Designing a minibinder for a bacterial ester cyclase

The target is a bacterial ester cyclase, with this sequence: MTAEQNKAIFLRFMDELRKGNLAIIDEVCSPDFAFHSPNWPNWLRGLEGARKLATYGRTLFRDTHGTLDAIIAEGDKVAVRWTLTGTWIGERRPGLPDYGEKVVVGAMSWYRFVDGKIAEDWGTEVFWPSGTPESEIREWRGNP

The starting binder has this sequence: MSRRERRREEALEALREFADELAEKYGGEEEFEELVEKVEEAGDDAMEIIDLGLDLALEFDLDDEDLYELMRLFWRIAFPE

Folding the sequences together gives this model.
Amino acid sequence: MTAEQNKAIFLRFMDELRKGNLAIIDEVCSPDFAFHSPNWPNWLRGLEGARKLATYGRTLFRDTHGTLDAIIAEGDKVAVRWTLTGTWIGERRPGLPDYGEKVVVGAMSWYRFVDGKIAEDWGTEVFWPSGTPESEIREWRGNP
Amino acid sequence: MSRRERRREEALEALREFADELAEKYGGEEEFEELVEKVEEAGDDAMEIIDLGLDLALEFDLDDEDLYELMRLFWRIAFPE
């Protein structure tokens, strides 16, 4: 699979997930899928792990709007930078938003593909609480 | 009993009541009874509790409101302040 083919697969994956179609995971994710996060235990594995990851994301936010700020692909890698706005309804802990707070999330994600399937997902994110100046959010988003 | 333990027990009782509501709405009385038992056995293992909830959410295709309430109760059990 070429880098451009992997990029196209990823874009379709994200579009189907945005529509709520978790069945896309069975089609485009590897049975050996692994999610990596420094802030999240590495127990999300395989297709079931991918489904749980997508479902867990639904538990954190409501009324979401996402923007893909950039996407690049080279070799077996796809990297994305994206911004999400929504209302936080997830866990309340120090360093996380309050329940019901309107937030902006900036994220960078790094994917490894094997034979046209998503095999690994590294991601990290940052939160801007309500009241954050638009200029700070615009600085994150930069130019496409 | 500590304040933390009392809050956890209150959240567990709320979960038991909500699990009965889910069983009535979606079926799966045995699965929701087992959920409550496994959450009690998990103690303060937040990731295990979350994983149990995600298992059922996927199995029964819980609607958004039920999923939100289930996870909110799990947060209170895992982090009872």

All structures and binding changes here are computed predictions, not measurements.

Which binds the target more strongly, the L54W variant or the starting design? The starting design is predicted to, and remains the running best. Leu54, in the binder's third helix, rests against the target's Lys52, Thr55 and Tyr56. With tryptophan there, the binder cannot be placed reliably, perhaps because the double ring is too bulky.

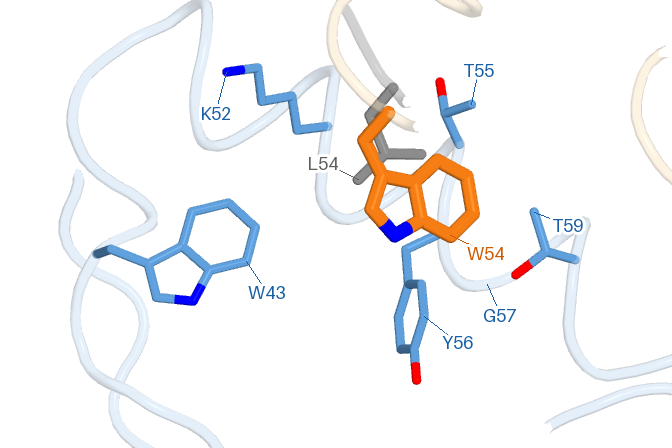
L54W laid onto the earlier pose near the target's Lys52, Thr55 and Tyr56, with the old side chain gray, the new one orange and target residues blue. Each close-up shows one of several predicted models, with close polar atoms joined by dashes; the discussion ignores those that don't recur across predictions.

Does the L67E variant outperform the running best? No, it is predicted to underperform. Leu67, in the binder's fourth helix, lies against the target's Thr59. The glutamate variant has no dependable binding arrangement, so any reason is a guess, but burying a charge there could be costly.

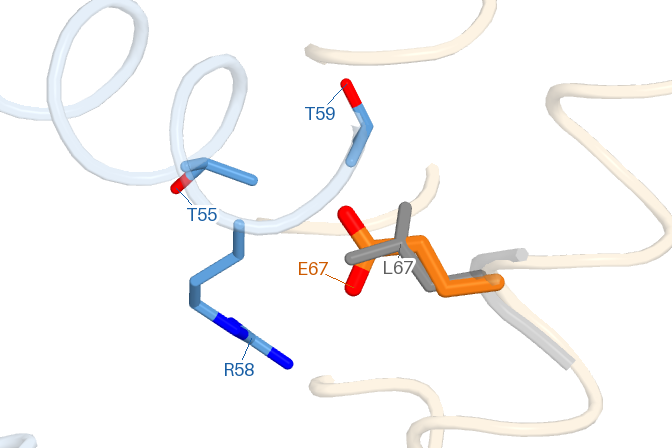
L67E laid onto the earlier pose, with the target's Thr55, Arg58 and Thr59.

What consequence do E59K and W75Y have for binding? Predicted binding becomes stronger, and both are carried forward. Binder position 59, in the third helix, makes no lasting contact as either residue. In the fourth helix, Tyr75 keeps the tryptophan's contacts with the target's Gly90 and Glu91 but leaves Tyr56, while the binder's Tyr68 reaches the target's Thr59. The smaller ring may fit better, though neither mutation can be credited alone.

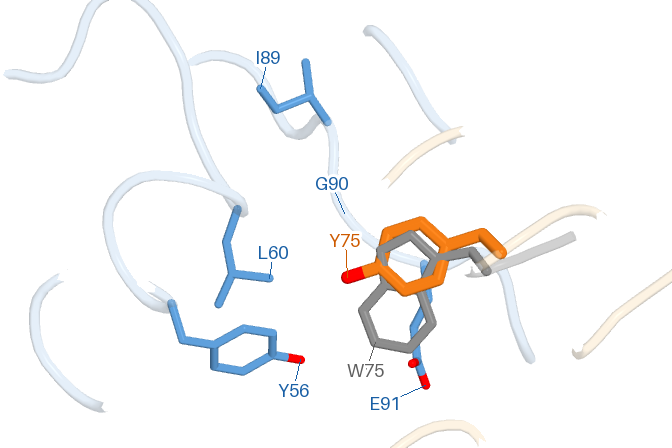
W75Y beside the target's Tyr56, Gly90 and Glu91.

After M47F, how well does the binder bind? Probably less well, by prediction, so the mutation is dropped. Met47, in the third helix, spans the target's Trp40, Pro41 and Trp43. Phenylalanine loses Trp40, and the binder's Tyr68 slips off the target's Thr59. A flexible chain may follow this loop more closely than a rigid ring.

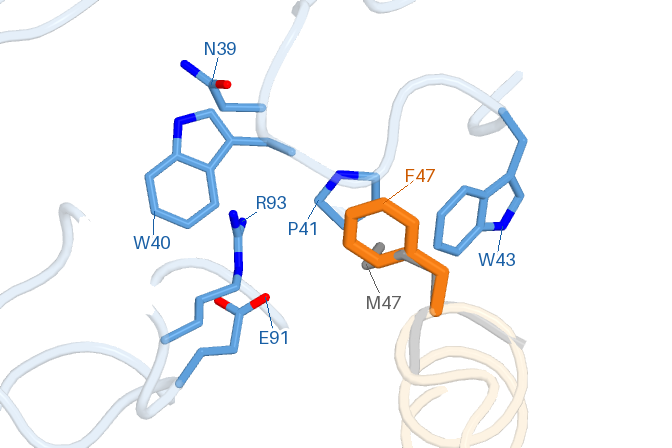
M47F among the target's Trp40, Pro41 and Trp43.

Would you estimate that L56I and Y68Q improve, impair or maintain binding? They are predicted to improve it, and both join the running best. Binder position 56, in the third helix, stays clear of the target. Gln68 keeps the tyrosine's contact with the target's Ile89 but gives up Thr59 and Arg62, and the binder's Glu65 loses its salt bridge to Arg62. In exchange, the target's Arg58 gains a backbone hydrogen bond from the binder's Leu62 and contact with Leu67. The pair may seat the binder better against Arg58.

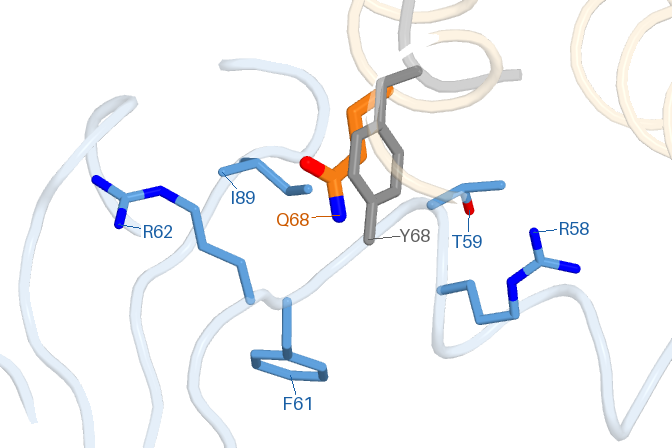
Y68Q near the target's Arg58, Thr59, Arg62 and Ile89.

How does R8V rank against the running best? The variant appears stronger in the prediction and is kept. Position 8, in the binder's first helix, has no regular contact before or after, so the effect is presumably indirect. Elsewhere, the binder's Met47 meets the target's Asn39, Gln68 hydrogen-bonds to the backbone of the target's Arg58, and Tyr75 hydrogen-bonds to the target's Thr59.

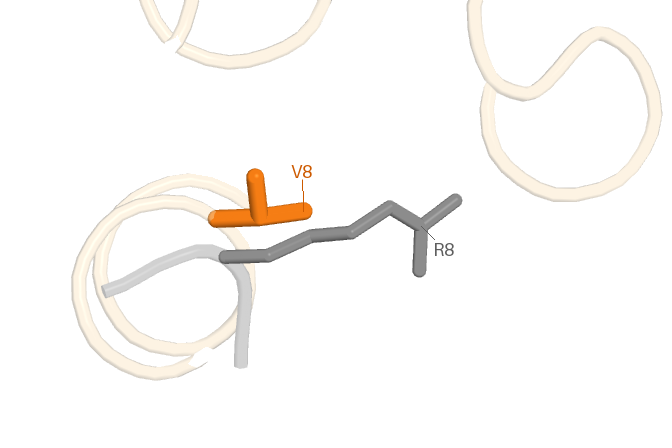
R8V, with no target residue close enough to draw.

Does the F74I variant outperform the running best? Yes, it is predicted to, and it takes over. Neither side chain at this fourth-helix position steadily touches the target, but the binder's Leu67 now reaches the target's Thr55. Isoleucine may adjust how the helix sits, though the contacts do not establish this.

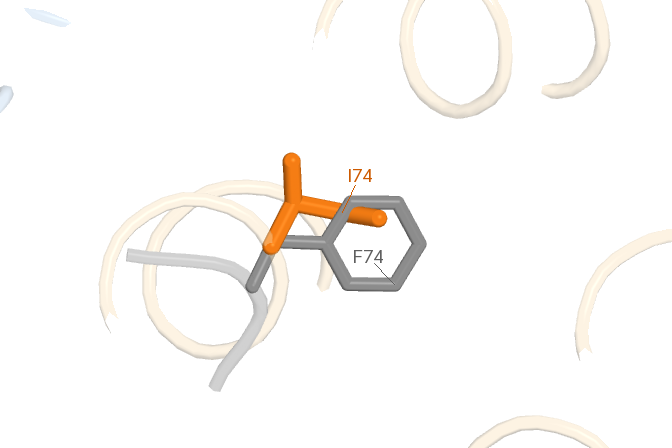
F74I, with no target residue in drawing range.

What does F79E do to binding? Predicted binding strengthens, and the mutation stays. Phe79, in the binder's closing loop, lies along the target's Glu91, Arg92 and Arg93, whereas glutamate touches only Arg92. Less contact does not explain a gain. A negative charge may suit the neighboring arginines, although no salt bridge appears.

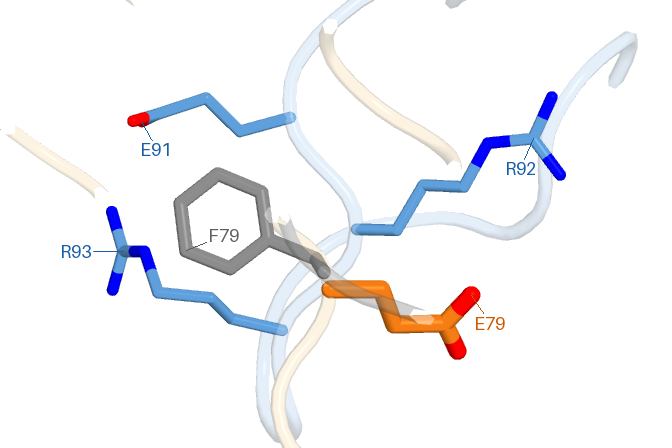
F79E beside the target's Glu91, Arg92 and Arg93.

After L67F, how well does the binder bind? Far less well, the prediction says, so leucine stays. Leu67 fits against the target's Thr55, Arg58 and Thr59. Phenylalanine loses Arg58, as does the hydrogen bond from the binder's Gln68, and the binder's Ile50 trades the target's Glu91 for Tyr56. Together with the glutamate result, this suggests that the site needs a nonpolar side chain of moderate size.

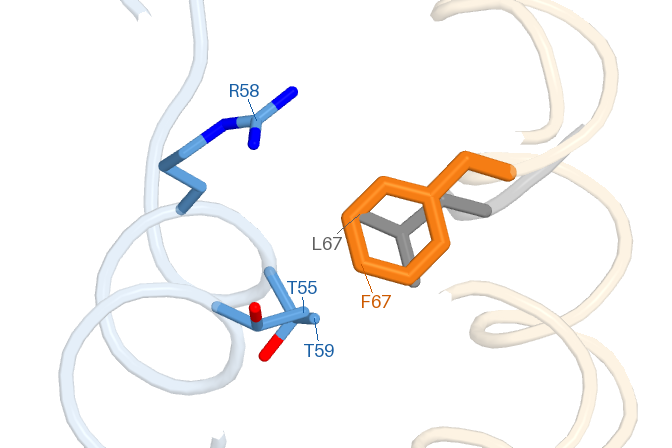
L67F against the target's Thr55, Arg58 and Thr59.

Do M47Y and E79W improve, impair or maintain binding? They are predicted to maintain it, and the running best stands. Tyr47 leaves the target's Trp43 but keeps Trp40, touches Asn39, Pro41 and Glu91, and hydrogen-bonds to Glu91, Arg93 and the backbone of Asn39. Trp79 spreads from the target's Arg92 onto Glu91 and Arg93, adding a backbone hydrogen bond to Arg92. However, the target's Trp43 loses its contact with the binder's Ile50 and its hydrogen bond with Asp51. Gains and losses may cancel.

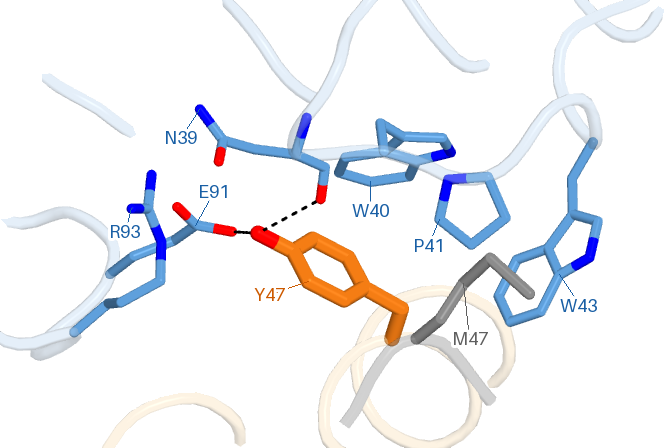
M47Y with the target's Asn39, Trp40, Trp43, Glu91 and Arg93.

Which binds more strongly, the running best or a variant with Y75W and E79N? The running best, by a wide predicted margin. Trp75 touches the target's Tyr56 and Glu91 but loses Gly90 and Thr59, including the tyrosine's hydrogen bond. Asn79 leaves the target's Arg92 and only grazes Glu91 and Arg93. The binder's Met47, Ile50 and Leu54 also shed contacts. The missing hydrogen bond may matter, but either mutation could be responsible.

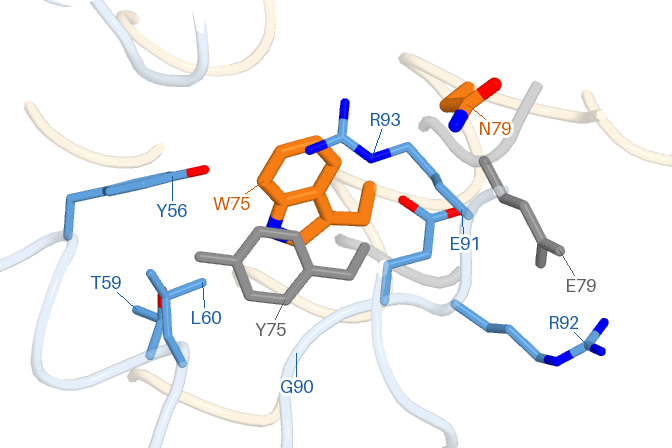
Y75W and E79N near the target's Tyr56, Thr59, Glu91 and Arg92.

Does a variant with I50A and L54F outperform the running best? No, it is predicted to bind more weakly and is set aside. In the third helix, Ile50 touches the target's Trp43 and Glu91, while alanine merely brushes Trp40. Phe54 retains the target's Trp43 and Tyr56 but loses Lys52 and Thr55, and the binder's Leu58 also leaves Thr55. The larger ring does not seem to make up for the smaller neighbor.

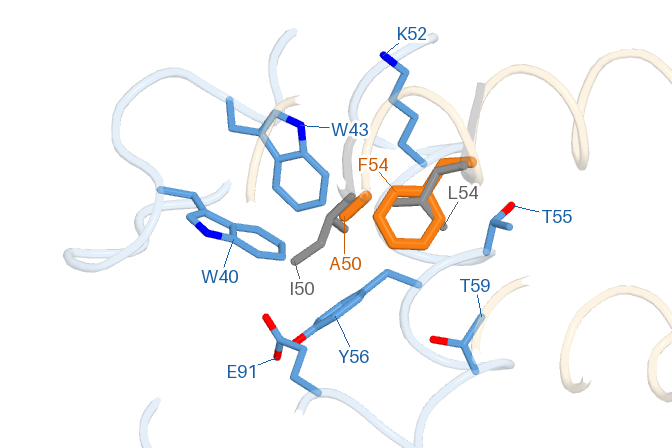
I50A and L54F among the target's Trp43, Lys52, Thr55, Tyr56 and Glu91.

What consequence does L54M have for binding? Predicted binding becomes weaker, so leucine is retained. Methionine keeps the target's Lys52, Thr55 and Tyr56 but misses Trp43, which also loses the binder's Ile50 while lying closer against Asp51. Both side chains are nonpolar and similar in size, so leucine's branched shape probably matters.

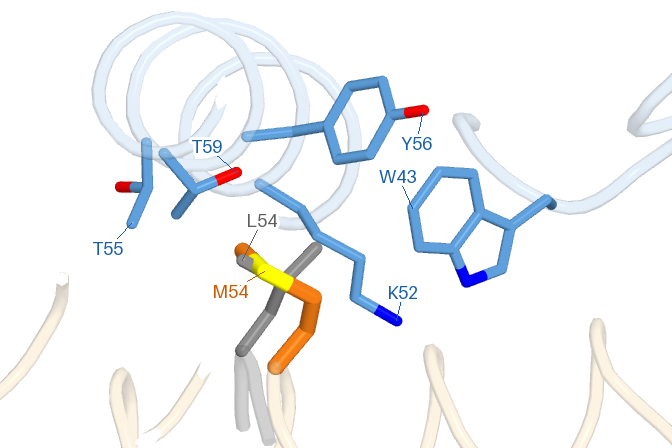
L54M with the target's Trp43, Lys52, Thr55 and Tyr56.

After Y75D and E79R, how well does the binder bind? It is expected to bind far less well, and neither is kept. Asp75 hydrogen-bonds to the target's Tyr56 and still touches Glu91, but abandons Thr59 and Gly90. Arg79 shifts from the target's Arg92 to Glu91, and the binder's Ile50 and Asp51 lose their hold on the target's Trp43. Each new charge lies near a like charge on the target, which may contribute.

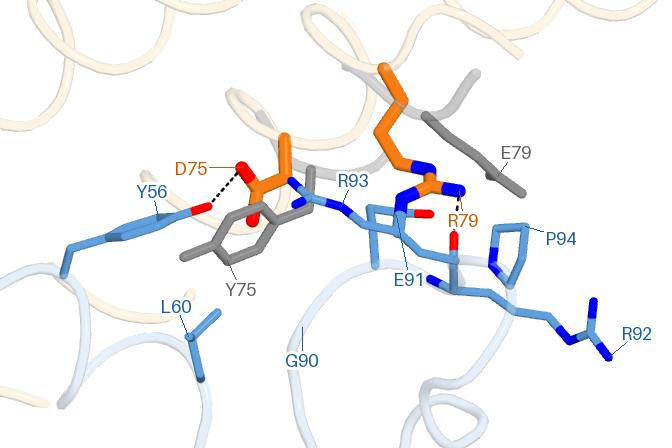
Y75D and E79R near the target's Tyr56, Glu91, Arg92 and Arg93.

Does R76I improve, impair or maintain binding? It is predicted to maintain it, leaving the running best unchanged. Arg76, in the fourth helix, has no lasting contact, whereas isoleucine touches the target's Arg92. The binder's Tyr75 gains the target's Tyr56, but its Arg7 comes close to Arg92, and that repulsion may offset any benefit.

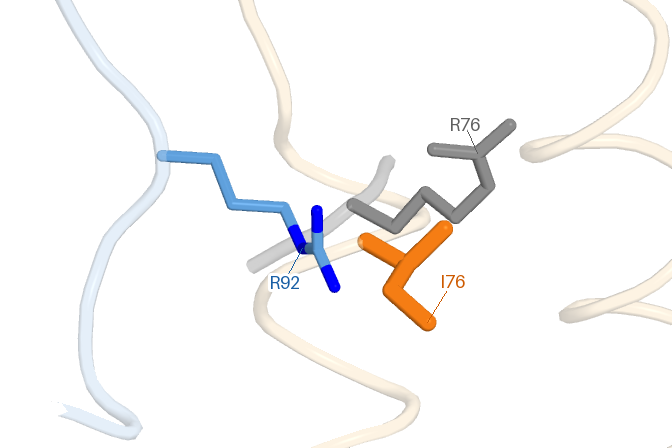
R76I beside the target's Arg92.

How does L54Y rank against the running best? The variant is predicted to be far weaker and is dropped. Tyrosine keeps the target's Lys52, Thr55 and Tyr56 and adds a hydrogen bond to Thr59, but loses Trp43. The binder's Ile50 and Leu58 also part from the target's Glu91 and Thr55, respectively. A new hydrogen bond apparently cannot repay a poorer fit.

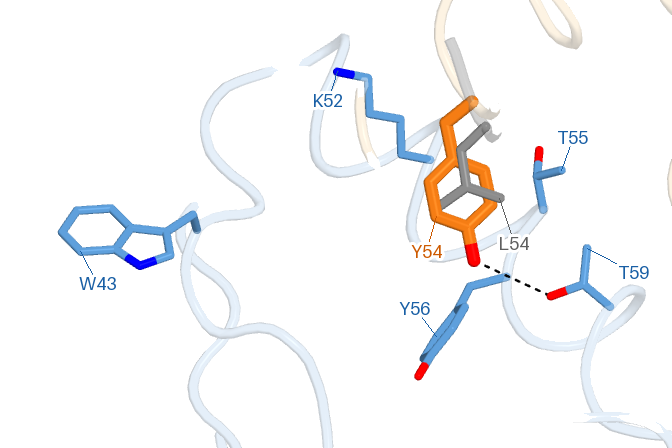
L54Y among the target's Trp43, Thr55, Tyr56 and Thr59.

Does the D64F variant outperform the running best? No, its predicted binding is weaker, so aspartate stays. Asp64, in the fourth helix, forms a salt bridge with the target's Arg58. Phenylalanine can only lean against that arginine, which also loses the binder's Leu67 and Gln68. The charge pair probably holds Arg58 in place for those neighbors.

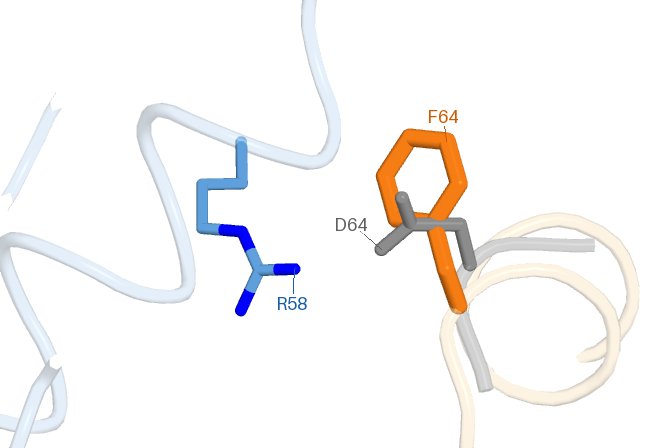
D64F beside the target's Arg58.

What do L58R and Y75V do to binding? Predicted binding becomes far weaker, and both are discarded. Leu58, in the third helix, touches the target's Lys52 and Thr55, while Tyr75 links the target's Thr59 to Gly90 and Glu91. No trustworthy arrangement emerges for the variant. Arginine may repel Lys52, and valine lacks tyrosine's reach and hydroxyl, but their effects cannot be separated.

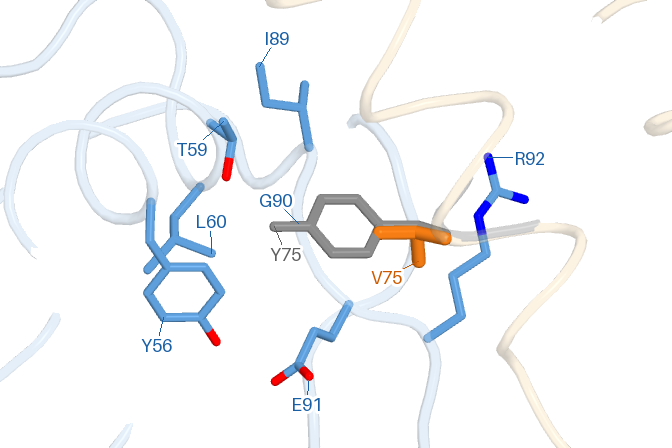
Y75V laid onto the earlier pose near the target's Thr59, Gly90 and Glu91.

The best design overall carries R8V, L56I, E59K, Y68Q, F74I, W75Y and F79E. It is predicted to bind far better than the start, with a confidently modelled interface. Its sequence is: MSRRERRVEEALEALREFADELAEKYGGEEEFEELVEKVEEAGDDAMEIIDLGLDIALKFDLDDEDLQELMRLIYRIAEPE

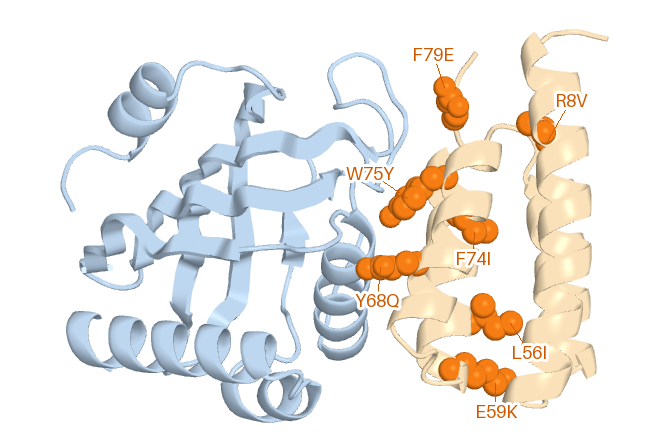
The final complex, with the target pale blue, the binder pale orange and side chains that differ from the start as orange spheres.

For this target, the predictions favor moderately sized nonpolar side chains at the center of the interface. The binder's Leu54 sits among the target's Trp43, Lys52, Thr55 and Tyr56, and Leu67 against Thr55, Arg58 and Thr59. Every replacement tried at either position fared worse, so avoid rings at both, methionine at 54 and glutamate at 67. The binder's Met47, Ile50, Leu58 and Met71 extend this nonpolar surface.

Around it, the predictions favor well-matched polar groups: the binder's Asp64 and Gln68 at the target's Arg58, Glu79 near Arg92, and Tyr75 hydrogen-bonded to Thr59, although position 75 was never changed alone. The binder's Asp51 and Asp55 pair with the target's Lys52 but were not varied. Avoid giving up the Arg58 salt bridge or loosening the hold on Trp43 merely to add contacts. Positions away from the interface also deserve attention, since Val8 and Ile74 each improve predicted binding without steadily touching the target.